Minibinder design against a bacterial nucleotidyltransferase

The surface covered by the binder, on a bacterial nucleotidyltransferase, had three parts: a helix bearing exposed aromatic side chains and glutamates, an acidic patch on the neighboring strands and loop, and a loop leading into a short helix with exposed isoleucines. The binder was a helical protein of 73 residues. All structures here were computed, and each effect came from comparing predicted interfaces rather than from measurement.

Target sequence: MTKEDILQKLKQNKSIFIKYGIKRIAIFGSYARNEATEESDIDLMYEINDETSISYIDFFELEELLCKDFNKKVELVNYKYMNPIIKKTAEKDFIYA

Starting binder sequence: SEEEMIEEEILKYWKKLRKLKRKLREAEKAGDKEGIEEVKEEFKKLVADLKEKGLAKYFLKQYQPMYDYLFNQ

Predicted complex (target, then binder):
């Protein structure tokens, strides 16, 4: 699975992201850097609309849906609350869907 | 350098918290109440370690929803 494959699947899921109030989603981490192995997690950053909140249960449902769709482990990270040290490095890798 | 050492420790704890979040998701999916209690204890320990090291401020906002979910039902 390549980052282009991931981008295509993210585009196919746009209606679901709109339902959860997600305004932007991007790949980062090993897939964005072309360093991923078969054991690598797919790291995704998301941004939500300012007036939207998502419960932790809804967040788990979305992660589970994406894990099934990609047949790989998916990690969703909210950009607003992303660790500032990790964010500094990850921003260089962001590939927006 | 001192900055590099801090960044390595932050990455270490970030990875631990990611694993703990996945463990919580799997325990919730399975209805594993014992697993949820283990996550609660592991989370408390990680936060205590982070506070002792002066690193908690780098994680509070990212993991506040998880804390609220586990302890402020």
């Amino acid at each position: 699975m390549t980052k282009e494959d991931i981008l295509q699947k993210l585009k196919q899921n746009k209606s679901i992201f709109i339902k959860y109030g997600i305004k932007r989603i991007a790949i980062f981490g090993s897939y964005a850097r072309n360093e991923a192995t078969e054991e690598s997690d797919i790291d995704l950053m998301y941004e939500i609309n300012d007036e939207t909140s998502i419960s932790y249960i809804d967040f788990f449902e979305l992660e589970e849906l994406l894990c099934k769709d990609f047949n790989k482990k998916v990690e969703l990270v909210n950009y607003k609350y992303m660790n500032p040290i990790i964010k500094k490095t990850a921003e260089k890798d962001f590939i927006y869907a | 350098s001192e900055e590099e050492m801090i960044e390595e420790e932050i990455l270490k704890y970030w990875k631990k918290l990611r694993k703990l979040k996945r463990k919580l998701r799997e325990a919730e999916k399975a209805g594993d109440k014992e697993g949820i209690e283990e996550v609660k204890e592991e989370f408390k320990k990680l936060v205590a370690d982070l506070k002792e090291k002066g690193l908690a401020k780098y994680f509070l906002k990212q993991y506040q929803p998880m804390y609220d979910y586990l302890f402020n039902q």

In the starting model, the binder's first helix ran across all three parts. Its Ile10 and Trp14 lay against target Ile85 and Ile86, its Arg18, Lys21, Arg22, Arg25 and Lys29 formed salt bridges with target carboxylates, and its Leu24 met target Tyr56 and Phe60. The binder's third helix reached the target loop at Tyr81 and Asn83, as well as target Tyr56 and Ile57. A script chose the mutations, and each step was built on and compared with the current lead, the best design up to that point.

Step 1. W14Y gave a predicted gain and became the current lead. In the binder's first helix, Trp14 had rested against target Ile86; tyrosine kept that contact and also reached target Asn83. Nearby, binder Gln62 exchanged a hydrogen bond to the Asn83 backbone for one to its side chain and lost some contact with target Tyr81. The smaller ring with its polar tip may have suited a site where a hydrophobic side chain and an amide sat together.

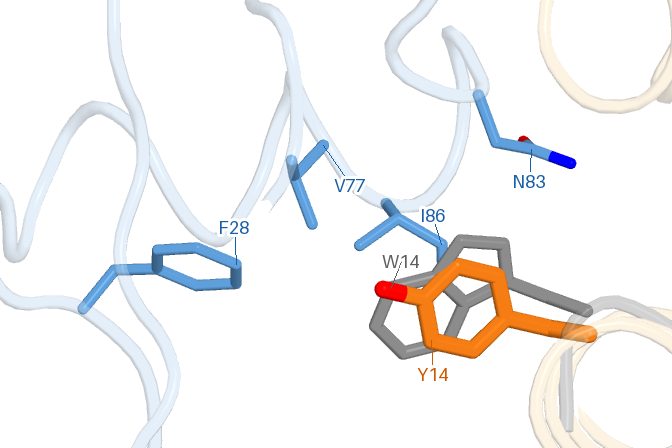
W14Y, with the old side chain in gray, the new one in orange, and target Phe28, Val77, Asn83 and Ile86 in blue. These views use one predicted model apiece and draw its polar contacts as dashes; the text counts only contacts that most of the models share.

Step 2. R22K was predicted to diminish binding sharply and was discarded. Binder Arg22 had formed salt bridges with target Asp41 and Glu75, despite the positive charge of target Lys73 close by. The lysine variant could not be placed reliably on the target, so its contacts were unknown. Since the charge was preserved, the site probably depended on arginine's reach and its broad guanidinium group, which can span neighboring carboxylates.

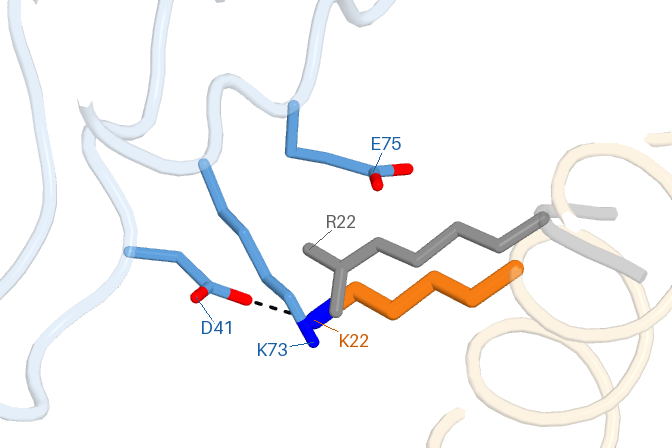
R22K beside target Asp41, Lys73 and Glu75.

Step 3. E28V was predicted to boost binding and joined W14Y in the current lead. Late in the first helix, binder Glu28 had leaned on target Ile57, whereas valine met target Phe60. A small hydrocarbon side chain plausibly suited this nonpolar patch better than a carboxylate, which is costly to shield from water. Binder Glu26 also ceased to sit near the similarly charged target Glu64, although binder Lys21 lost its hydrogen bond to the backbone of target Leu76.

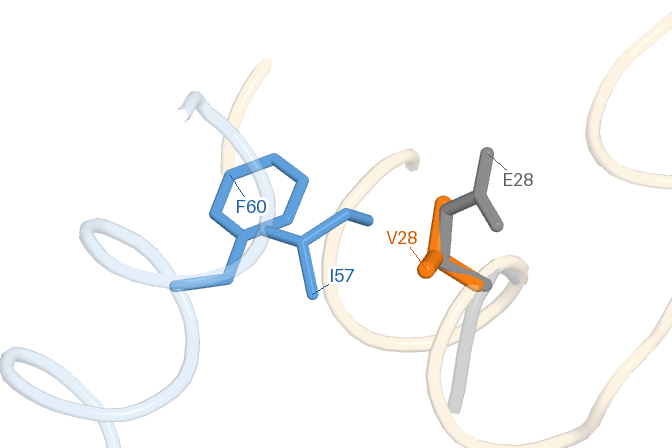
E28V with target Ile57 and Phe60.

Step 4. L11R left predicted binding about the same and was not kept. Binder Leu11 had only grazed target Ile86. Arginine lay more fully against it and hydrogen-bonded to target Thr89, while binder Glu7 picked up target Ile85. However, binder Glu26 again approached target Glu64. The added contacts may have been too exposed to be worth much, or may have been offset by that repulsion.

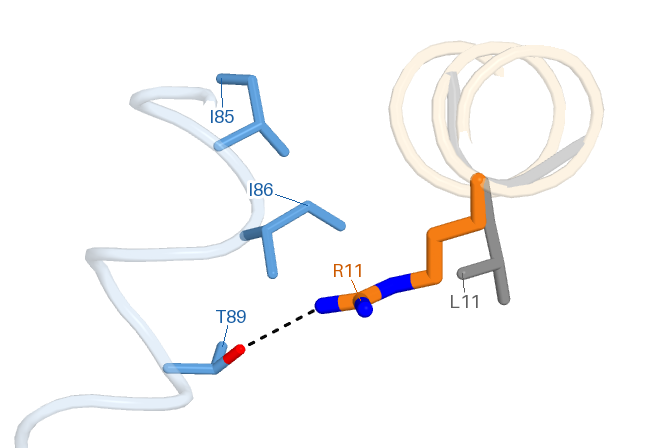
L11R near target Ile85, Ile86 and Thr89.

Step 5. A large predicted loss followed K61Y, and the current lead stood. In the third helix, binder Lys61 had lain against target Tyr81, with its charge near target Lys87. Tyrosine removed that apparent repulsion and still touched Tyr81, but binder Gln64 lost its own contact with the ring. A rigid aromatic group may have fitted this loop less well than a flexible lysine, though the contacts hardly explained the size of the loss.

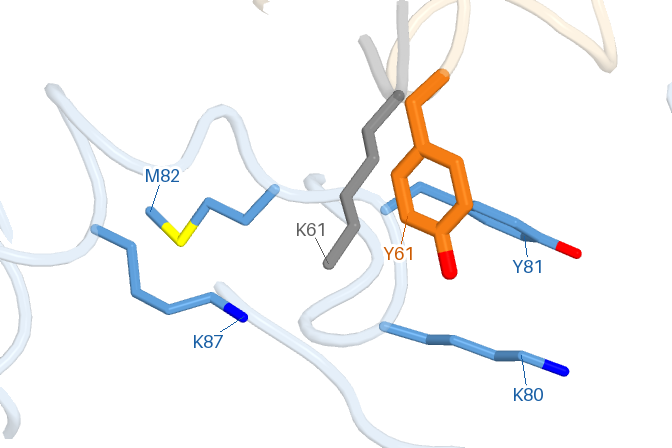
K61Y alongside target Lys80, Tyr81, Met82 and Lys87.

Step 6. K61Y+Q62E also produced a large predicted loss and was dropped. Binder Gln62 had made a backbone-to-backbone hydrogen bond with target Tyr81, and had both touched and hydrogen-bonded to target Asn83. With it and Lys61 replaced, no dependable model of the complex emerged. K61Y had been very damaging alone, so this step said little about the glutamate beyond its failure to rescue the design.

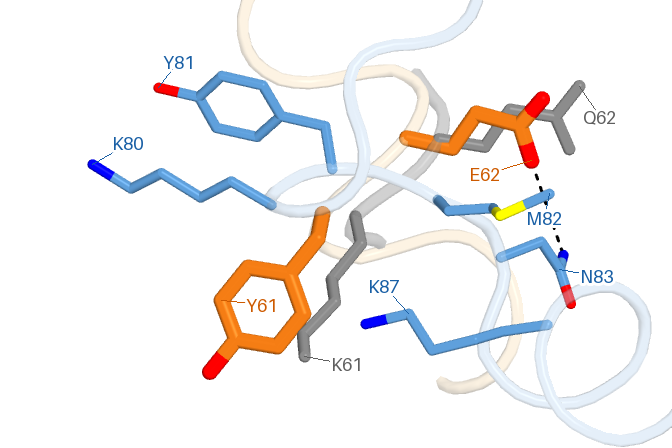
K61Y+Q62E at target Lys80, Tyr81, Met82, Asn83 and Lys87.

Step 7. P65F was predicted to diminish binding greatly and was set aside. Binder Pro65, in the third helix, had nestled against target Tyr56 and Tyr81. The phenylalanine variant had no well-defined position on the target. Proline's compact ring often sits well against aromatic faces, and a much larger side chain probably could not occupy the same space.

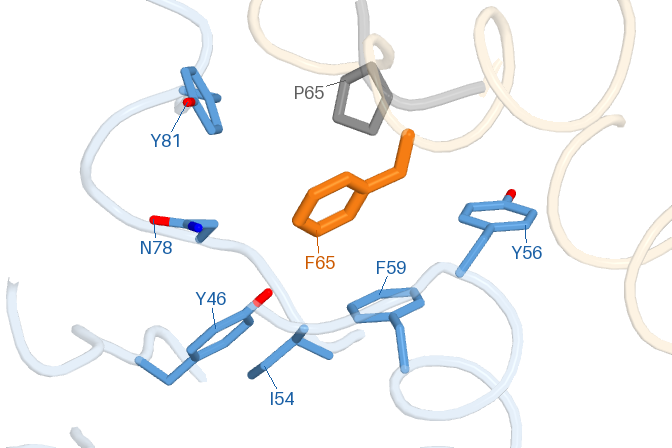
P65F among target residues including Tyr56, Phe59, Asn78 and Tyr81.

Step 8. R18M brought a predicted loss, leaving the current lead unchanged. Binder Arg18 had formed salt bridges with target Asp41, Asp43 and Glu75. Methionine still lay along Glu75 but could make none of those ionic interactions. The comparison suggested that a long side chain was not enough here, and that the acidic cluster favored a positive partner.

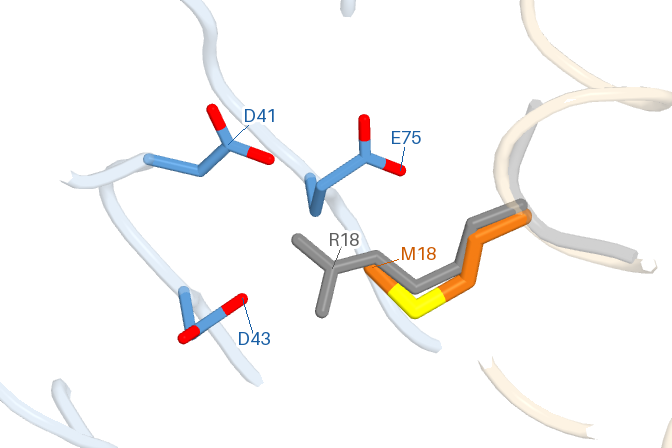
R18M facing target Asp41, Asp43 and Glu75.

Step 9. With Y69V came a large predicted loss, and the mutation was not retained. Near the end of the third helix, binder Tyr69 had covered target Tyr56 and Ile57, while valine reached only Tyr56. Binder Gln64 also parted from target Tyr81, and the return of the hydrogen bond from binder Lys21 to the target Leu76 backbone did not compensate. Valine was probably too short to cover this hydrophobic patch, and its branched shape is also less favorable in a helix.

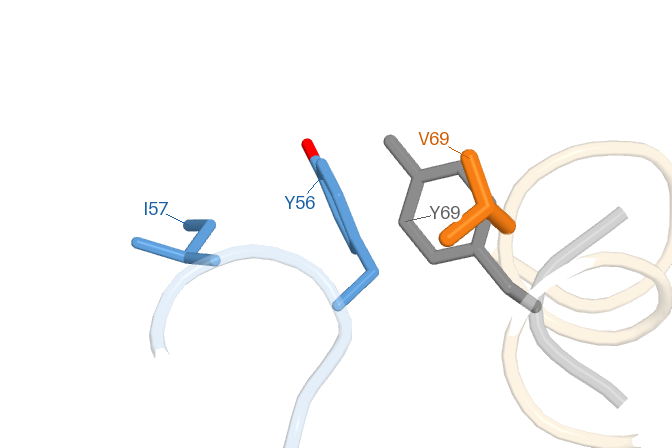
Y69V next to target Tyr56 and Ile57.

Step 10. K21R made no appreciable difference to predicted binding, so lysine stayed. Binder Lys21 had touched target Phe59 and formed salt bridges with target Glu63 and Glu75. Arginine kept the Glu63 bridge, gave up Glu75 and leaned on target Phe60 instead. This looked like an even trade: unlike binder position 22, this position accepted either basic residue.

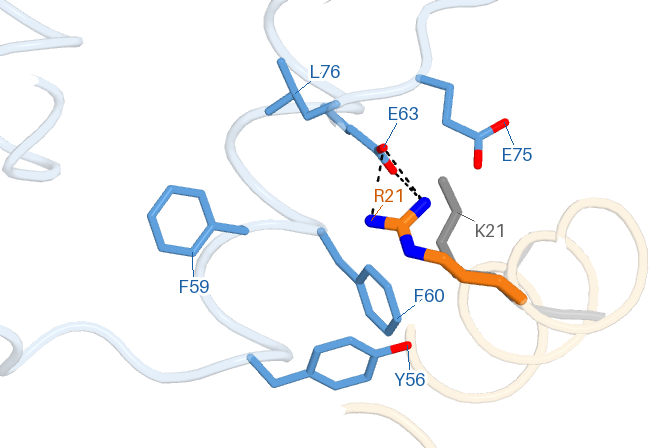
K21R with target Tyr56, Phe59, Phe60, Glu63, Glu75 and Leu76.

Step 11. K61Y+P65F resulted in a large predicted loss and was rejected. It replaced binder Lys61 and Pro65, both of which had touched target Tyr81, and left the binding arrangement uncertain. Each mutation had been strongly unfavorable alone, and nothing suggested that the new aromatic rings could accommodate each other beside this loop.

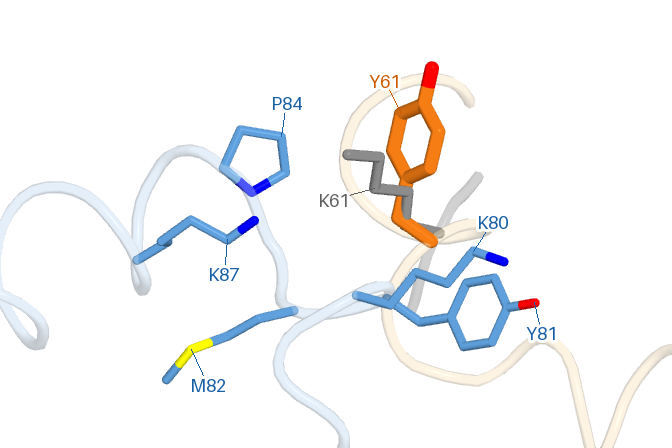
The K61Y mutation near target Lys80, Tyr81, Met82, Pro84 and Lys87.

Step 12. F59L+Q62E was predicted to diminish binding and was not carried forward. Leucine at binder position 59 met target Asn83 more fully than phenylalanine had. Binder Glu62 preserved the glutamine's contacts, and added contact with target Tyr81 and Met82 and a hydrogen bond to the Asn83 backbone. Elsewhere, binder Tyr14 and Tyr58 lost their interactions with Asn83, and binder Gln64 lost Tyr81. The local additions seemed to come at their neighbors' expense, although this step could not apportion the loss between the mutations.

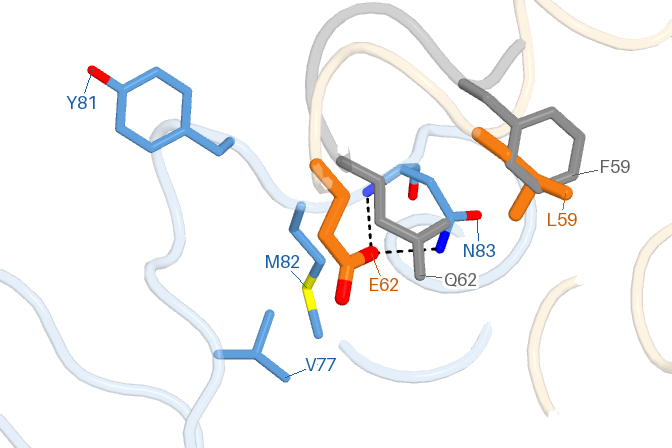
F59L+Q62E beside target Val77, Tyr81, Met82 and Asn83.

Step 13. E41K was essentially neutral in the prediction and was not adopted. Binder position 41 lay in the second helix, and neither glutamate nor lysine made lasting contact with the target. Reversing a charge away from the interface apparently did little, even with an acidic target surface.

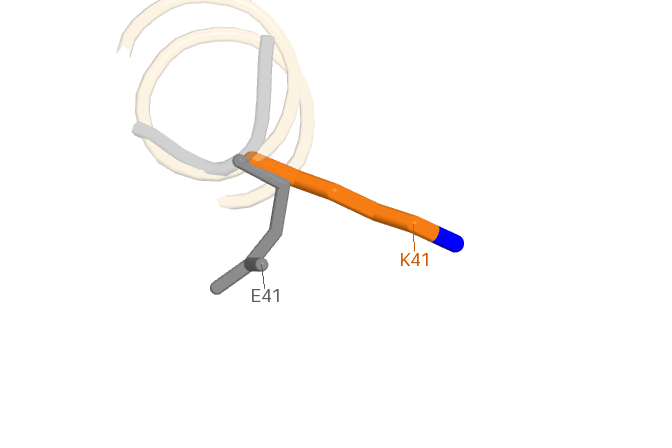
E41K, with no target residue near enough to be drawn.

Step 14. Y14K caused a large predicted loss, and tyrosine remained. Binder Tyr14 had lain against target Asn83 and Ile86, but lysine held on to neither. Binder Gln62 also lost its hydrogen bond and contact with Asn83, and binder Glu26 moved near target Glu64. Together with step 1, this suggested that the site favored an aromatic ring, which covered Ile86 and may have helped steady the neighboring polar interactions.

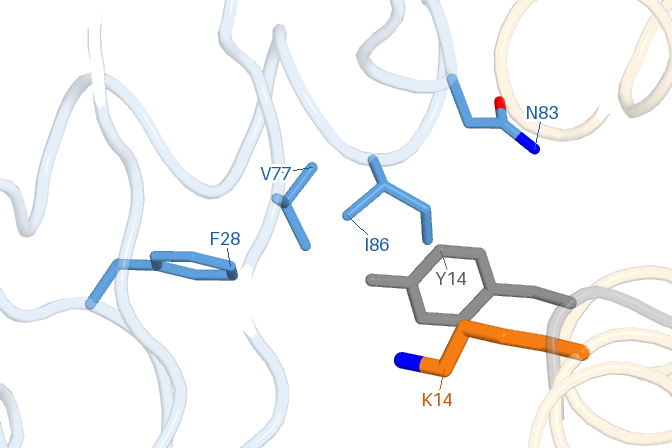
Y14K with target Phe28, Val77, Asn83 and Ile86.

Step 15. For K29L+P65F the result was a predicted loss, and the pair was dropped. At the end of the first helix, binder Leu29 replaced the lysine's salt bridge to target Glu64 with contact against target Phe60, Glu61 and Glu64. Binder Phe65 sat on target Phe59 and Phe60, away from the tyrosines that proline had touched, and binder Gln62 shifted its hydrogen bond from the side chain of target Asn83 to its backbone. The loss was milder than with P65F alone, hinting that leucine partly made up for a poorly fitting phenylalanine.

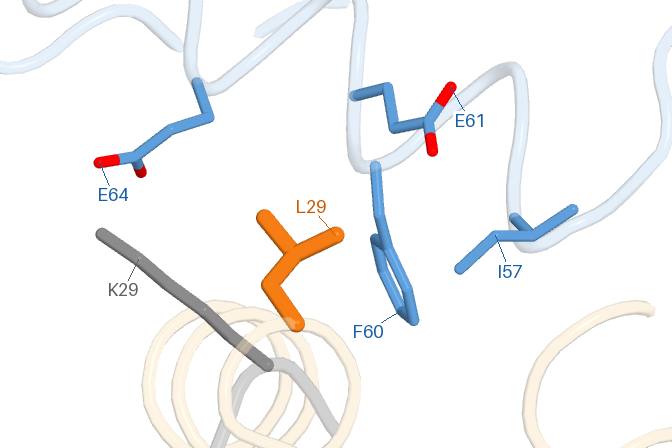
The K29L mutation near target Ile57, Phe60, Glu61 and Glu64.

Step 16. Q64V was predicted to diminish binding markedly and was discarded. Binder Gln64 and its valine replacement both touched target Tyr81, and the only other change was that binder Glu26 drew near target Glu64. The contacts did not account for so large an effect. One possibility was that valine, branched close to the backbone, disturbed the third helix where it met the loop.

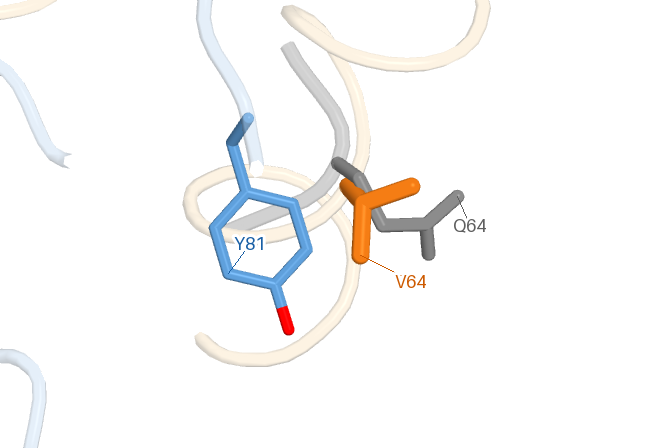
Q64V against target Tyr81.

Step 17. E9M+K29L yielded a predicted gain, and both mutations entered the current lead. Binder position 9 had no persistent contact with the target as either glutamate or methionine. Binder Leu29 again gave up the salt bridge to target Glu64 and settled against target Phe60 and Glu64. Covering more of Phe60 was plausibly worth more than an exposed ion pair, in keeping with step 15. Neither mutation was tested alone, however, so an indirect contribution from Met9 remained possible.

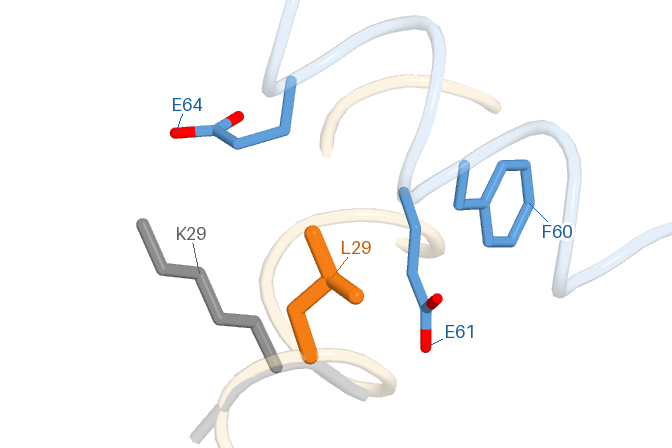
The K29L mutation with target Phe60, Glu61 and Glu64.

Step 18. Q62E led to a predicted loss, so glutamine was retained. Binder Glu62 kept the backbone hydrogen bond with target Tyr81 and the interactions with target Asn83, while binder Gln64 lost contact with Tyr81, as in step 12. The similar contacts left the cause unclear. A charged carboxylate may have been costlier than a neutral amide to tuck against this loop, which would fit the losses in every variant containing it.

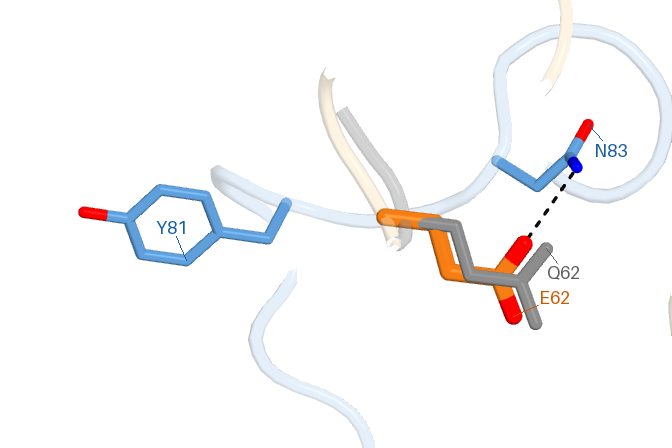
Q62E at target Tyr81 and Asn83.

Step 19. L11R, now on the updated lead, again left predicted binding essentially unchanged and was not kept. Binder Arg11 made fuller contact with target Ile86 than leucine had, this time without the hydrogen bond to target Thr89. The agreement with step 4 suggested a tolerant position at the rim of the interface.

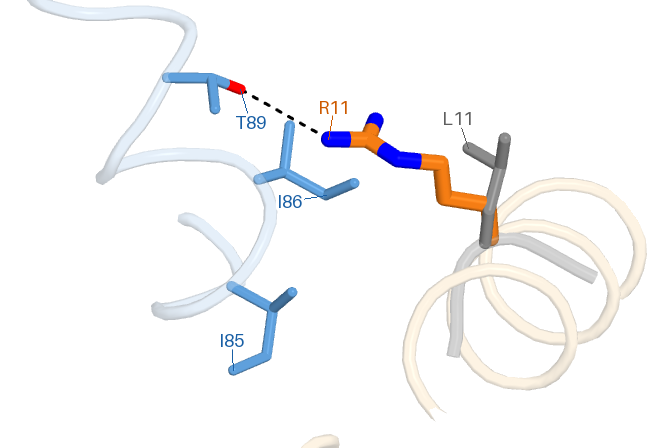
L11R beside target Ile85, Ile86 and Thr89.

The best design was the lead from step 17, carrying E9M+W14Y+E28V+K29L. It showed a large predicted gain over the start, and its interface was modelled with confidence.

Final binder sequence: SEEEMIEEMILKYYKKLRKLKRKLREAVLAGDKEGIEEVKEEFKKLVADLKEKGLAKYFLKQYQPMYDYLFNQ

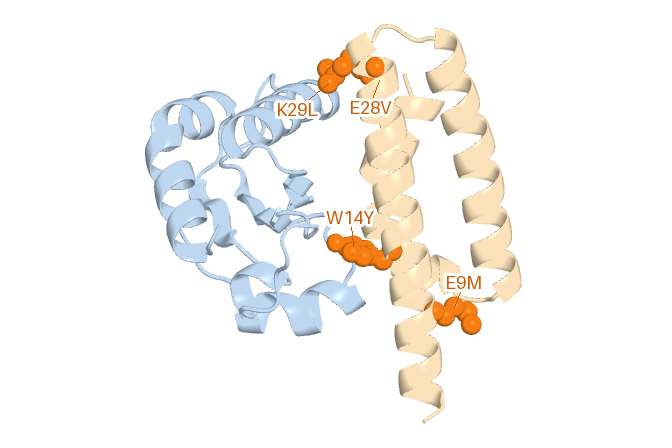
The final complex, with the target in pale blue, the binder in pale orange and the side chains that differed from the start as orange spheres.

The predictions favored nonpolar cover over target Tyr56, Ile57 and Phe60. In the final model this came from binder Leu24, Val28, Leu29, Met66 and Tyr69. Valine was preferred to glutamate at binder position 28, but position 69 did far better with its large ring than with valine. Leucine at position 29 looked useful, though it was only tested alongside other mutations. At target Ile85 and Ile86, binder Ile10 and Tyr58 covered the former and Tyr14 the latter, with tyrosine favored over tryptophan and strongly over lysine.

Against target Asp41, Asp43 and Glu75, the predictions favored arginine at binder positions 18 and 22, and at 22 even lysine was a poor substitute. Binder position 21 accepted lysine or arginine opposite target Glu63, which binder Arg25 also engaged along with target Glu64.

Around target Tyr81 and Asn83, the predictions favored the original binder residues: flexible Lys61, neutral Gln62, unbranched Gln64 and compact Pro65. The changes to avoid there were tyrosine at 61, glutamate at 62, valine at 64 and phenylalanine at 65. Added positive charge at binder position 11 on the rim, or at position 41 away from the target, offered no predicted benefit.